# Antibody variants against a Prevotella Fic family protein

The target is a Fic family protein from Prevotella, possibly a single domain of it: MMPTSNHQQKEVLTALLTGERHIQKLMNVCGYKDRDSFRKSVLNVMIEKEWVTMTLPDKPKSKSQRYVITEKDKKEI

The starting antibody Fv, numbered sequentially along each chain: VH: EVQLVESGGGLVQPGGSLRLSCAASGFTFSDSLMNWVRQAPGKGLEWVSYIDQFDDLTYYADSVKGRFTISRDNAKNSLYLQMNSLRAEDTAVYYCARQYWDRSSRRGDWHWGQGTLVTVSS VL: DIQLTQSPSSLSASVGDRVTITCQASQDIDYDLNWYQQKPGKAPKLLIYDASKLGTGVPSRFSGSGSGTDFTFTISSLQPEDIATYYCQQDYDYNSLTFGGGTKVEIK

Predicted starting complex, target first:
């Protein structure tokens, strides 16, 4: 069964409901192996929608970077 | 104050059905991941099911798949568990539980109800 | 489902003792392991999340460590109010959360 386009976004939000996460955890939850593809297709879209934000916004690709869920209304998902 | 109040438990015969409810207050229910967790008398905790904050993705333990249905009504701040084809092994206290992450303290936590007892016996 | 095996199933210790409980997962679950305390007649309370992070309001005598398949929960100095059953729980597989069998801690 193929996931829908927003299924992976919901999986990311669900993972972030219980803590801040490194990008590799979010990739694993969504079944992505390619980091750049995951950033382009899933993560950056969610950051642009302000559903997700970074703990180190000035260092987007830092190995110490973690992602957190925001309080932004997510009804459009 | 966060409250989760379960109801609908009781005595039922094997093969019967029950519908559990959980009334939520003190937090934004529509932004919360909600779970059912059960505990048989004298036994450990067993996760039963969860439903995402969007009322879309649902997941079930293997022991209840096909028999139990989790649902939510965000307008009524309520979580439900429809339990069909009940077995003696389903006898347990059923807890409603909310997962959340506190952004300001950067810590995860859960809120639990006090549980409702389901007894499946002849 | 991912199986979690807790050891021991029960223990008895004196006030002030260091208590250690282990949890072994049937597959690599990264850091996705939580620890709960359940006192008699009460709902469970989250103590540790992501293997090592303290939950809200949890005393610092509680700690967790480990990753992959082997995890450890420690009470550095057992207090009378710590009489409870402790559970590990994985959230690596969001499609099927599972709990360990529990460890009952008593004061001797």
């Amino acid at each position: 069964m193929m996931p829908t386009s927003n299924h992976q976004q919901k999986e990311v939000l669900t993972a972030l409901l219980t803590g801040e996460r490194h990008i590799q955890k979010l990739m694993n939850v969504c079944g992505y192996k390619d980091r750049d593809s995951f950033r382009k297709s899933v993560l950056n879209v969610m950051i642009e929608k302000e559903w997700v934000t970074m703990t180190l916004p000035d260092k987007p690709k830092s190995k110490s970077q973690r992602y957190v869920i925001t309080e932004k209304d997510k009804k459009e998902i | 104050e966060v409250q989760l109040v379960e109801s609908g438990g009781g005595l039922v015969q094997p093969g019967g059905s029950l519908r559990l409810s959980c009334a939520a207050s003190g937090f934004t229910f529509s932004d919360s991941l909600m779970n059912w967790v059960r505990q048989a008398p004298g036994k450990g905790l067993e996760w039963v099911s969860y439903i995402d904050q969007f009322d879309d993705l649902t997941y079930y333990a293997d022991s209840v798949k096909g028999r139990f249905t989790i649902s939510r009504d965000n307008a009524k701040n309520s979580l439900y568990l429809q339990m069909n084809s009940l077995r003696a092994e389903d006898t347990a206290v059923y807890y409603c539980a909310r997962q959340y992450w506190d952004r300001s303290s950067r810590r995860g936590d859960w809120h639990w109800g006090q549980g409702t007892l389901v007894t499946v016996s002849s | 489902d991912i199986q979690l095996t807790q050891s021991p199933s029960s223990l008895s210790a004196s006030v002030g003792d260091r208590v250690t409980i282990t949890c072994q997962a049937s597959q690599d679950i990264d850091y996705d392991l939580n620890w709960y305390q359940q006192k008699p007649g009460k709902a469970p309370k989250l103590l540790i999340y992501d293997a090592s992070k303290l939950g809200t309001g949890v005393p610092s005598r509680f700690s967790g460590s480990g990753s992959g398949t082997d995890f450890t929960f420690t009470i550095s100095s057992l207090q009378p109010e710590d009489i409870a059953t402790y559970y590990c729980q994985q959230d690596y597989d969001y499609n099927s959360l599972t709990f360990g069998g529990g460890t009952k801690v008593e004061i001797k």

All structures and effects on binding are a model's predictions, presumably reasonable guesses, and none was measured.

Design 1. Light-chain D91N, in CDR-L3, was predicted to be neutral and was not kept. The aspartate had grazed target R21 and K25, and the uncharged asparagine grazed T18 and R21. The negative charge apparently contributed little there.

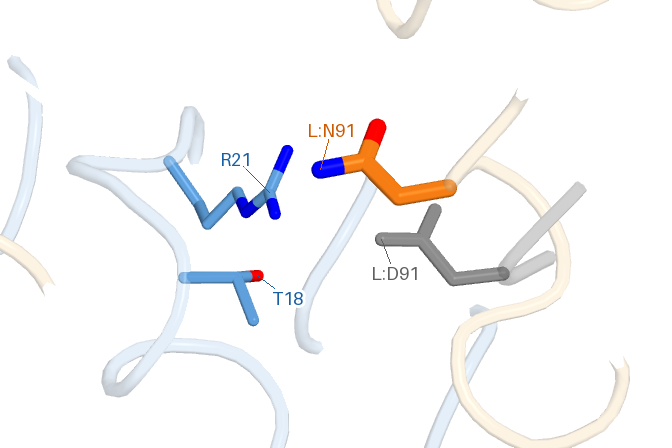
Light-chain D91N with target T18 and R21, showing the old side chain in gray, the new in orange and target residues in blue. Dashes in these pictures mark polar contacts in a single prediction; only those that persist from model to model count as bonds in the text.

Design 2. Heavy-chain F54L with light-chain Y49K gave a poorer predicted binder, and both were dropped. F54, in CDR-H2, had packed against target K10, L13 and I77, whereas framework Y49 had no consistent contact. Leucine may have covered that patch less well, but the variant could not be placed reliably, and neither change was tested alone.

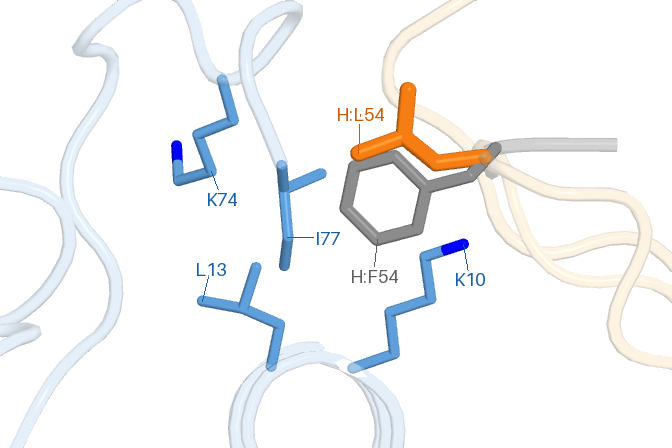
Heavy-chain F54L, overlaid on the parent's pose, with target K10, L13, K74 and I77.

Design 3. With heavy-chain Y59F, in CDR-H2, predicted affinity decreased, so the tyrosine stayed. Only a hydroxyl was removed, from a residue with no consistent target contact. The variant's placement was uncertain, and the contacts offered no explanation.

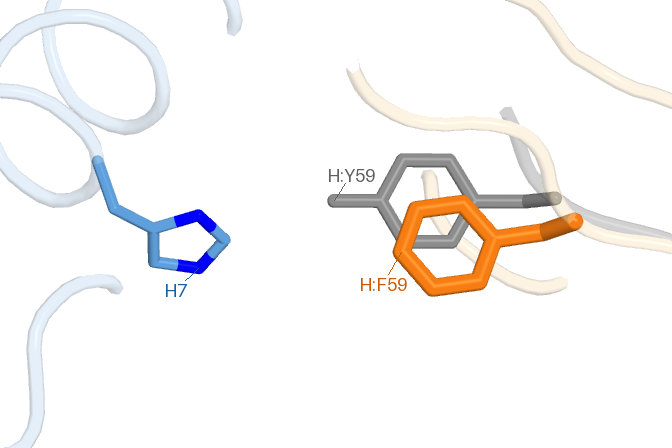
Heavy-chain Y59F, overlaid on the parent's pose, with target H7.

Design 4. Light-chain D91H greatly increased predicted affinity and became the parent sequence. The histidine only brushed target T18, R21 and K25. Elsewhere, light-chain Y49 gained a hydrogen bond to the target T18 backbone, while heavy-chain L33 and L57 gained packing on L17 and E11. Since asparagine had been neutral, removing the charge seemed insufficient, and the ring may have helped seat the surrounding residues.

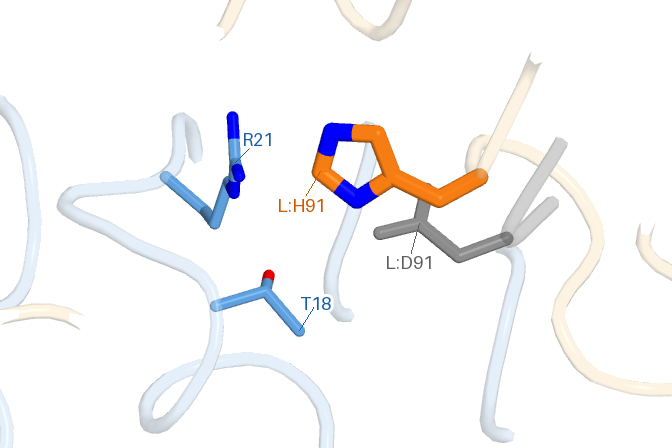
Light-chain D91H with target T18 and R21.

Design 5. Heavy-chain S104K and light-chain Y92W together improved the modelled interface, and both entered the parent sequence. In CDR-H3, the serine had made no lasting contact, but the longer, positive lysine formed a salt bridge with target E71. In CDR-L3, tryptophan kept the tyrosine's packing on target K25 and gave up its hydrogen bond to N28. This design could not divide the credit between them.

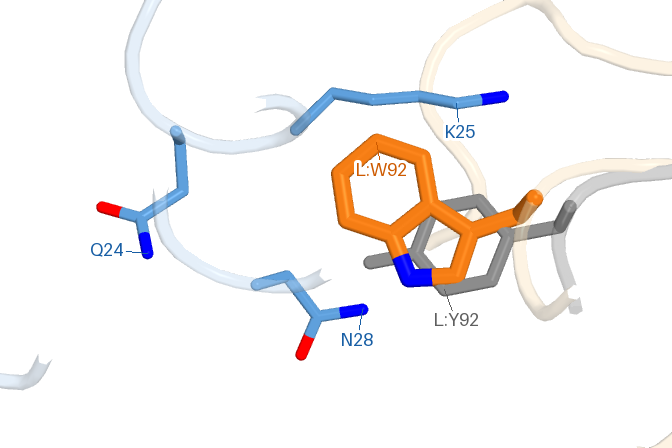
Light-chain Y92W with target Q24, K25 and N28.

Design 6. Heavy-chain L33F with light-chain D50Q made predicted binding much weaker, and neither was retained. L33, in CDR-H1, had rested on T14 and L17 of a target helix, and D50, in CDR-L2, had formed a salt bridge with target R21. No reliable binding position emerged. Crowding by the ring or loss of the charge pair could have been responsible.

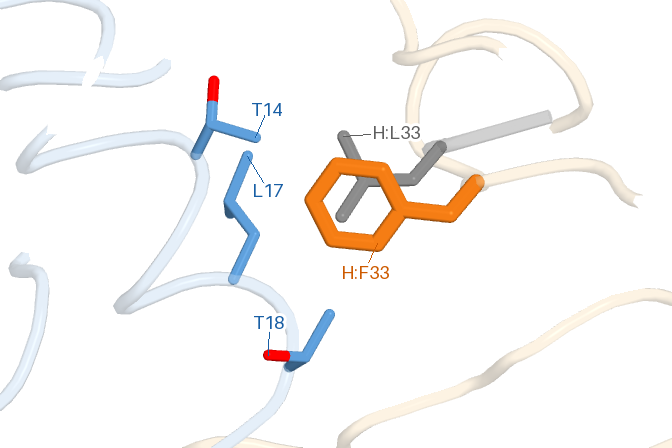
Heavy-chain L33F with target T14, L17 and T18.

Design 7. Combining heavy-chain Y59V and light-chain Y94E was predicted to be strongly deleterious, leaving the parent sequence unchanged. Y59 had only skimmed target E11, while Y94, in CDR-L3, had packed on T14, A15 and V29. Glutamate would suit that largely nonpolar patch poorly. However, the variant's placement was uncertain, and position 59 had already proved sensitive on its own.

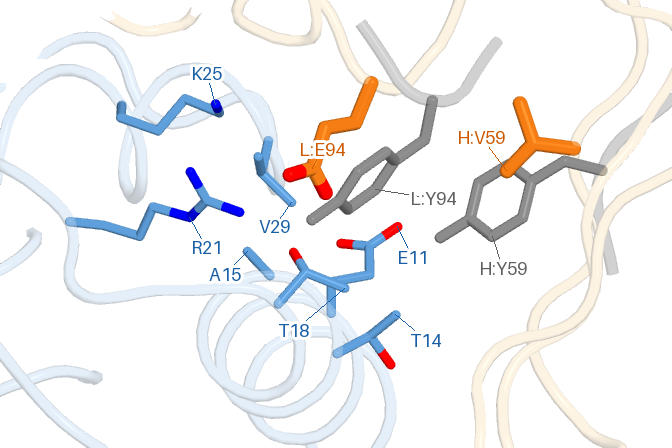
Light-chain Y94E and heavy-chain Y59V with target E11, T14, A15, T18, R21, K25 and V29.

Design 8. Heavy-chain L57I, in CDR-H2, strengthened predicted binding and was carried forward. Leucine had packed on target H7, K10 and E11, yet isoleucine only grazed H7 and E11. Salt bridges from heavy-chain D56 to target K10 and light-chain D32 to K25 also disappeared. In exchange, heavy-chain Q53 packed on target T14, and backbone hydrogen bonds linked heavy-chain W101 to L17 and light-chain W92 to K25. The benefit was probably indirect, perhaps because branching closer to the backbone let the loop settle differently.

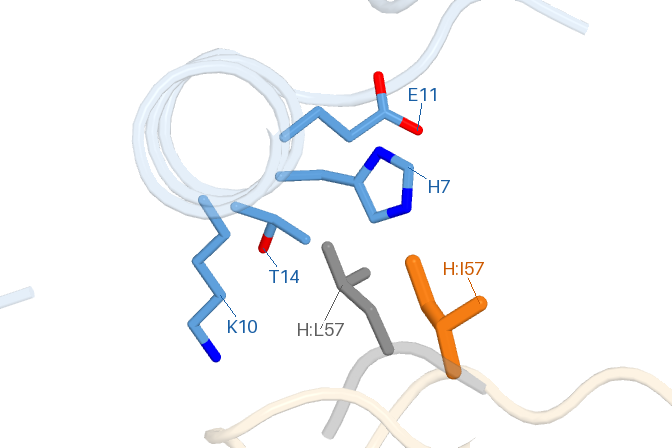
Heavy-chain L57I with target H7, K10, E11 and T14.

Design 9. After light-chain Y31R, in CDR-L1, the modelled interface deteriorated, and the change was discarded. The tyrosine had no consistent contact, whereas arginine brought a positive charge close to target R21 and R66. Repulsion was the likely cost, and light-chain W92 also lost its backbone hydrogen bond to target K25.

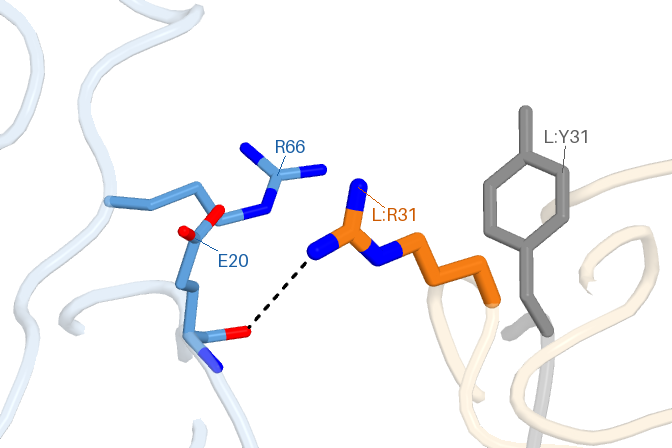
Light-chain Y31R with target E20 and R66.

Design 10. Heavy-chain R103I with light-chain W92Y produced a much poorer predicted binder and was set aside. R103, in CDR-H3, had packed on V68 of a target strand and hydrogen-bonded to the I69 backbone. Isoleucine, whose side chain cannot make that bond, lay against I69, E71 and K74 instead. The tyrosine kept both the packing and the backbone bond with target K25 and added a hydrogen bond to N28, so suspicion fell mainly on position 103.

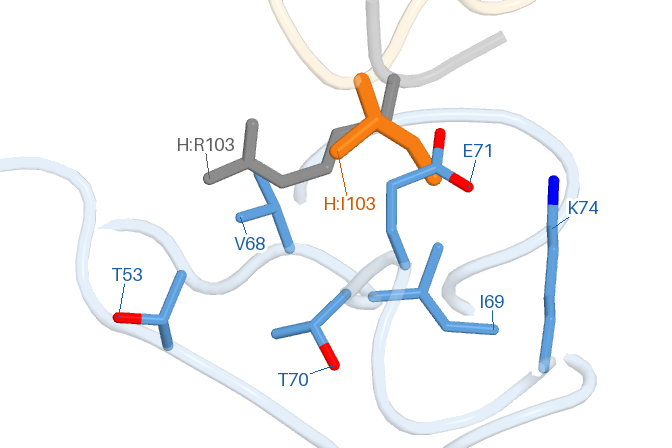
Heavy-chain R103I with target T53, V68, I69, T70, E71 and K74.

Design 11. Heavy-chain R103I alone sharply decreased predicted affinity, so the arginine remained. Isoleucine again packed on target I69, E71 and K74 without the backbone hydrogen bond, and heavy-chain W101 again lost contact with target V68. This change sufficed for a large loss, suggesting that arginine anchored CDR-H3 to the strand.

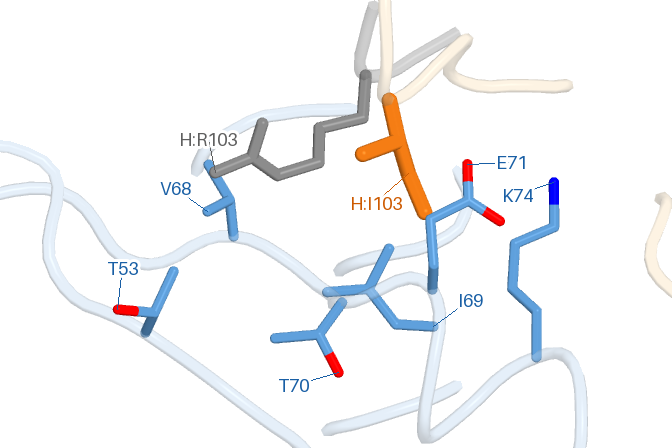
Heavy-chain R103I with target T53, V68, I69, T70, E71 and K74.

Design 12. Light-chain W92Y alone weakened predicted binding and was not adopted. The backbone hydrogen bond to target K25 survived, but packing on K25 was lost, as was the salt bridge from light-chain D30 to target R66. Tyrosine had packed on K25 in earlier designs, so tryptophan's broader ring may simply have covered the lysine more dependably. This supported a contribution from Y92W in design 5.

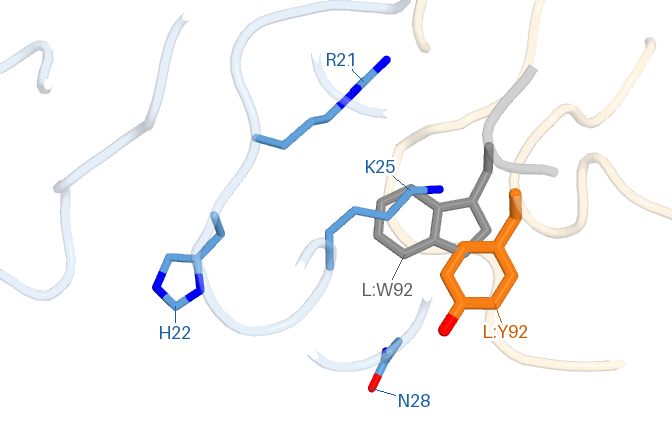
Light-chain W92Y with target R21, H22, K25 and N28.

Design 13. By itself, heavy-chain L33F was predicted to be highly deleterious, and leucine was retained. Where L33 had fitted against target T14 and L17, the phenylalanine variant could not be positioned with confidence. The rigid ring was probably too bulky. This could account for design 6, leaving the effect of light-chain D50Q unknown.

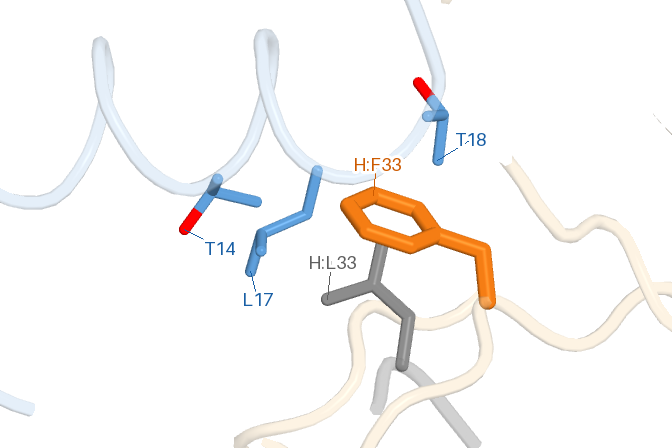
Heavy-chain L33F with target T14, L17 and T18.

Design 14. Heavy-chain Y50G, in CDR-H2, left predicted affinity essentially unchanged, and the parent sequence stood. Tyrosine had only brushed target T14, and glycine made no lasting contact. Heavy-chain Q53 lost its hold on target T14, while heavy-chain F54 and D56 regained contact with I77 and K10, shifts that may have offset each other.

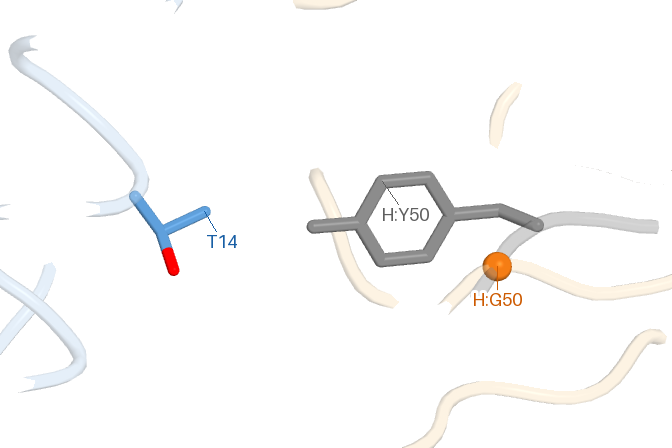
Heavy-chain Y50G with target T14.

Design 15. Predicted binding was weaker with heavy-chain K104Y, so the lysine stayed. Tyrosine packed on target E71 and hydrogen-bonded to it, but could not reproduce the salt bridge. Heavy-chain W101 also lost its backbone bond with target L17. A positive charge appeared to suit this glutamate better than a neutral ring.

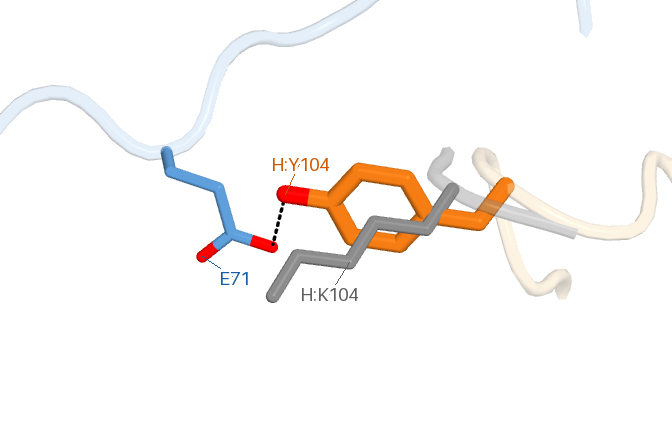
Heavy-chain K104Y with target E71.

Design 16. With heavy-chain D52H and R103Y, the modelled interface deteriorated greatly, and both were rejected. In CDR-H2, histidine packed on target T14 and L17, where aspartate had just grazed T14. Tyrosine lay along target I69, T70, E71 and K74 and hydrogen-bonded to E71, but lacked arginine's bond to the I69 backbone. The antibody shifted, and heavy-chain L33 lost its packing on target T14 and L17. Either displacement of L33 or loss of the arginine anchor could have contributed.

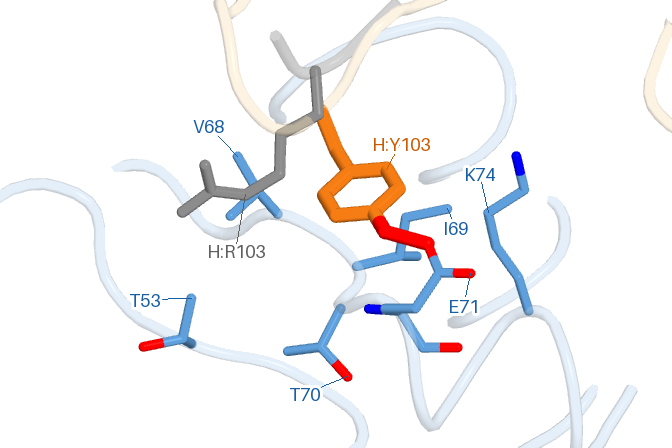
Heavy-chain R103Y with target T53, V68, I69, T70, E71 and K74.

Design 8 was the best overall, carrying heavy-chain L57I and S104K and light-chain D91H and Y92W. It was a far better predicted binder than the starting antibody, although confidence in its interface was only moderate.

Its sequence: VH: EVQLVESGGGLVQPGGSLRLSCAASGFTFSDSLMNWVRQAPGKGLEWVSYIDQFDDITYYADSVKGRFTISRDNAKNSLYLQMNSLRAEDTAVYYCARQYWDRKSRRGDWHWGQGTLVTVSS VL: DIQLTQSPSSLSASVGDRVTITCQASQDIDYDLNWYQQKPGKAPKLLIYDASKLGTGVPSRFSGSGSGTDFTFTISSLQPEDIATYYCQQHWDYNSLTFGGGTKVEIK

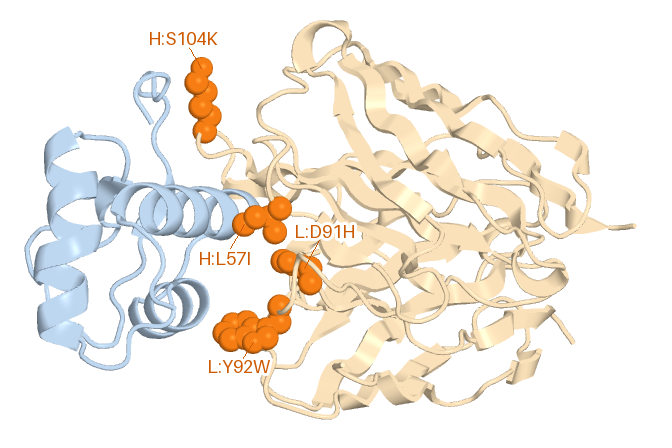
The final complex, with the target in pale blue, the antibody in pale orange and the changed side chains as orange spheres.

For this target, the predictions favored close packing on the helix bearing T14, L17 and T18. Heavy-chain L33, Q53, Q99, Y100 and W101 and light-chain Y94 supplied it, with W101 also bonding to the L17 backbone and reaching V68. Beside that core, they favored arginine at heavy-chain 103 to bond to the target I69 backbone, lysine at heavy-chain 104 opposite E71, and tryptophan at light-chain 92 against K25. Heavy-chain R106 paired with target E20, and light-chain D30 and D32 with R66 and R21, although these residues were never varied. Histidine at light-chain 91 and isoleucine at heavy-chain 57 were preferred despite little direct contact.

The predictions disfavored a bulky ring at heavy-chain 33, replacing heavy-chain R103 or Y59, and adding positive charge near target R21 and R66. New contacts at a changed residue were no guarantee of stronger predicted binding, especially when a backbone hydrogen bond or salt bridge was given up for them.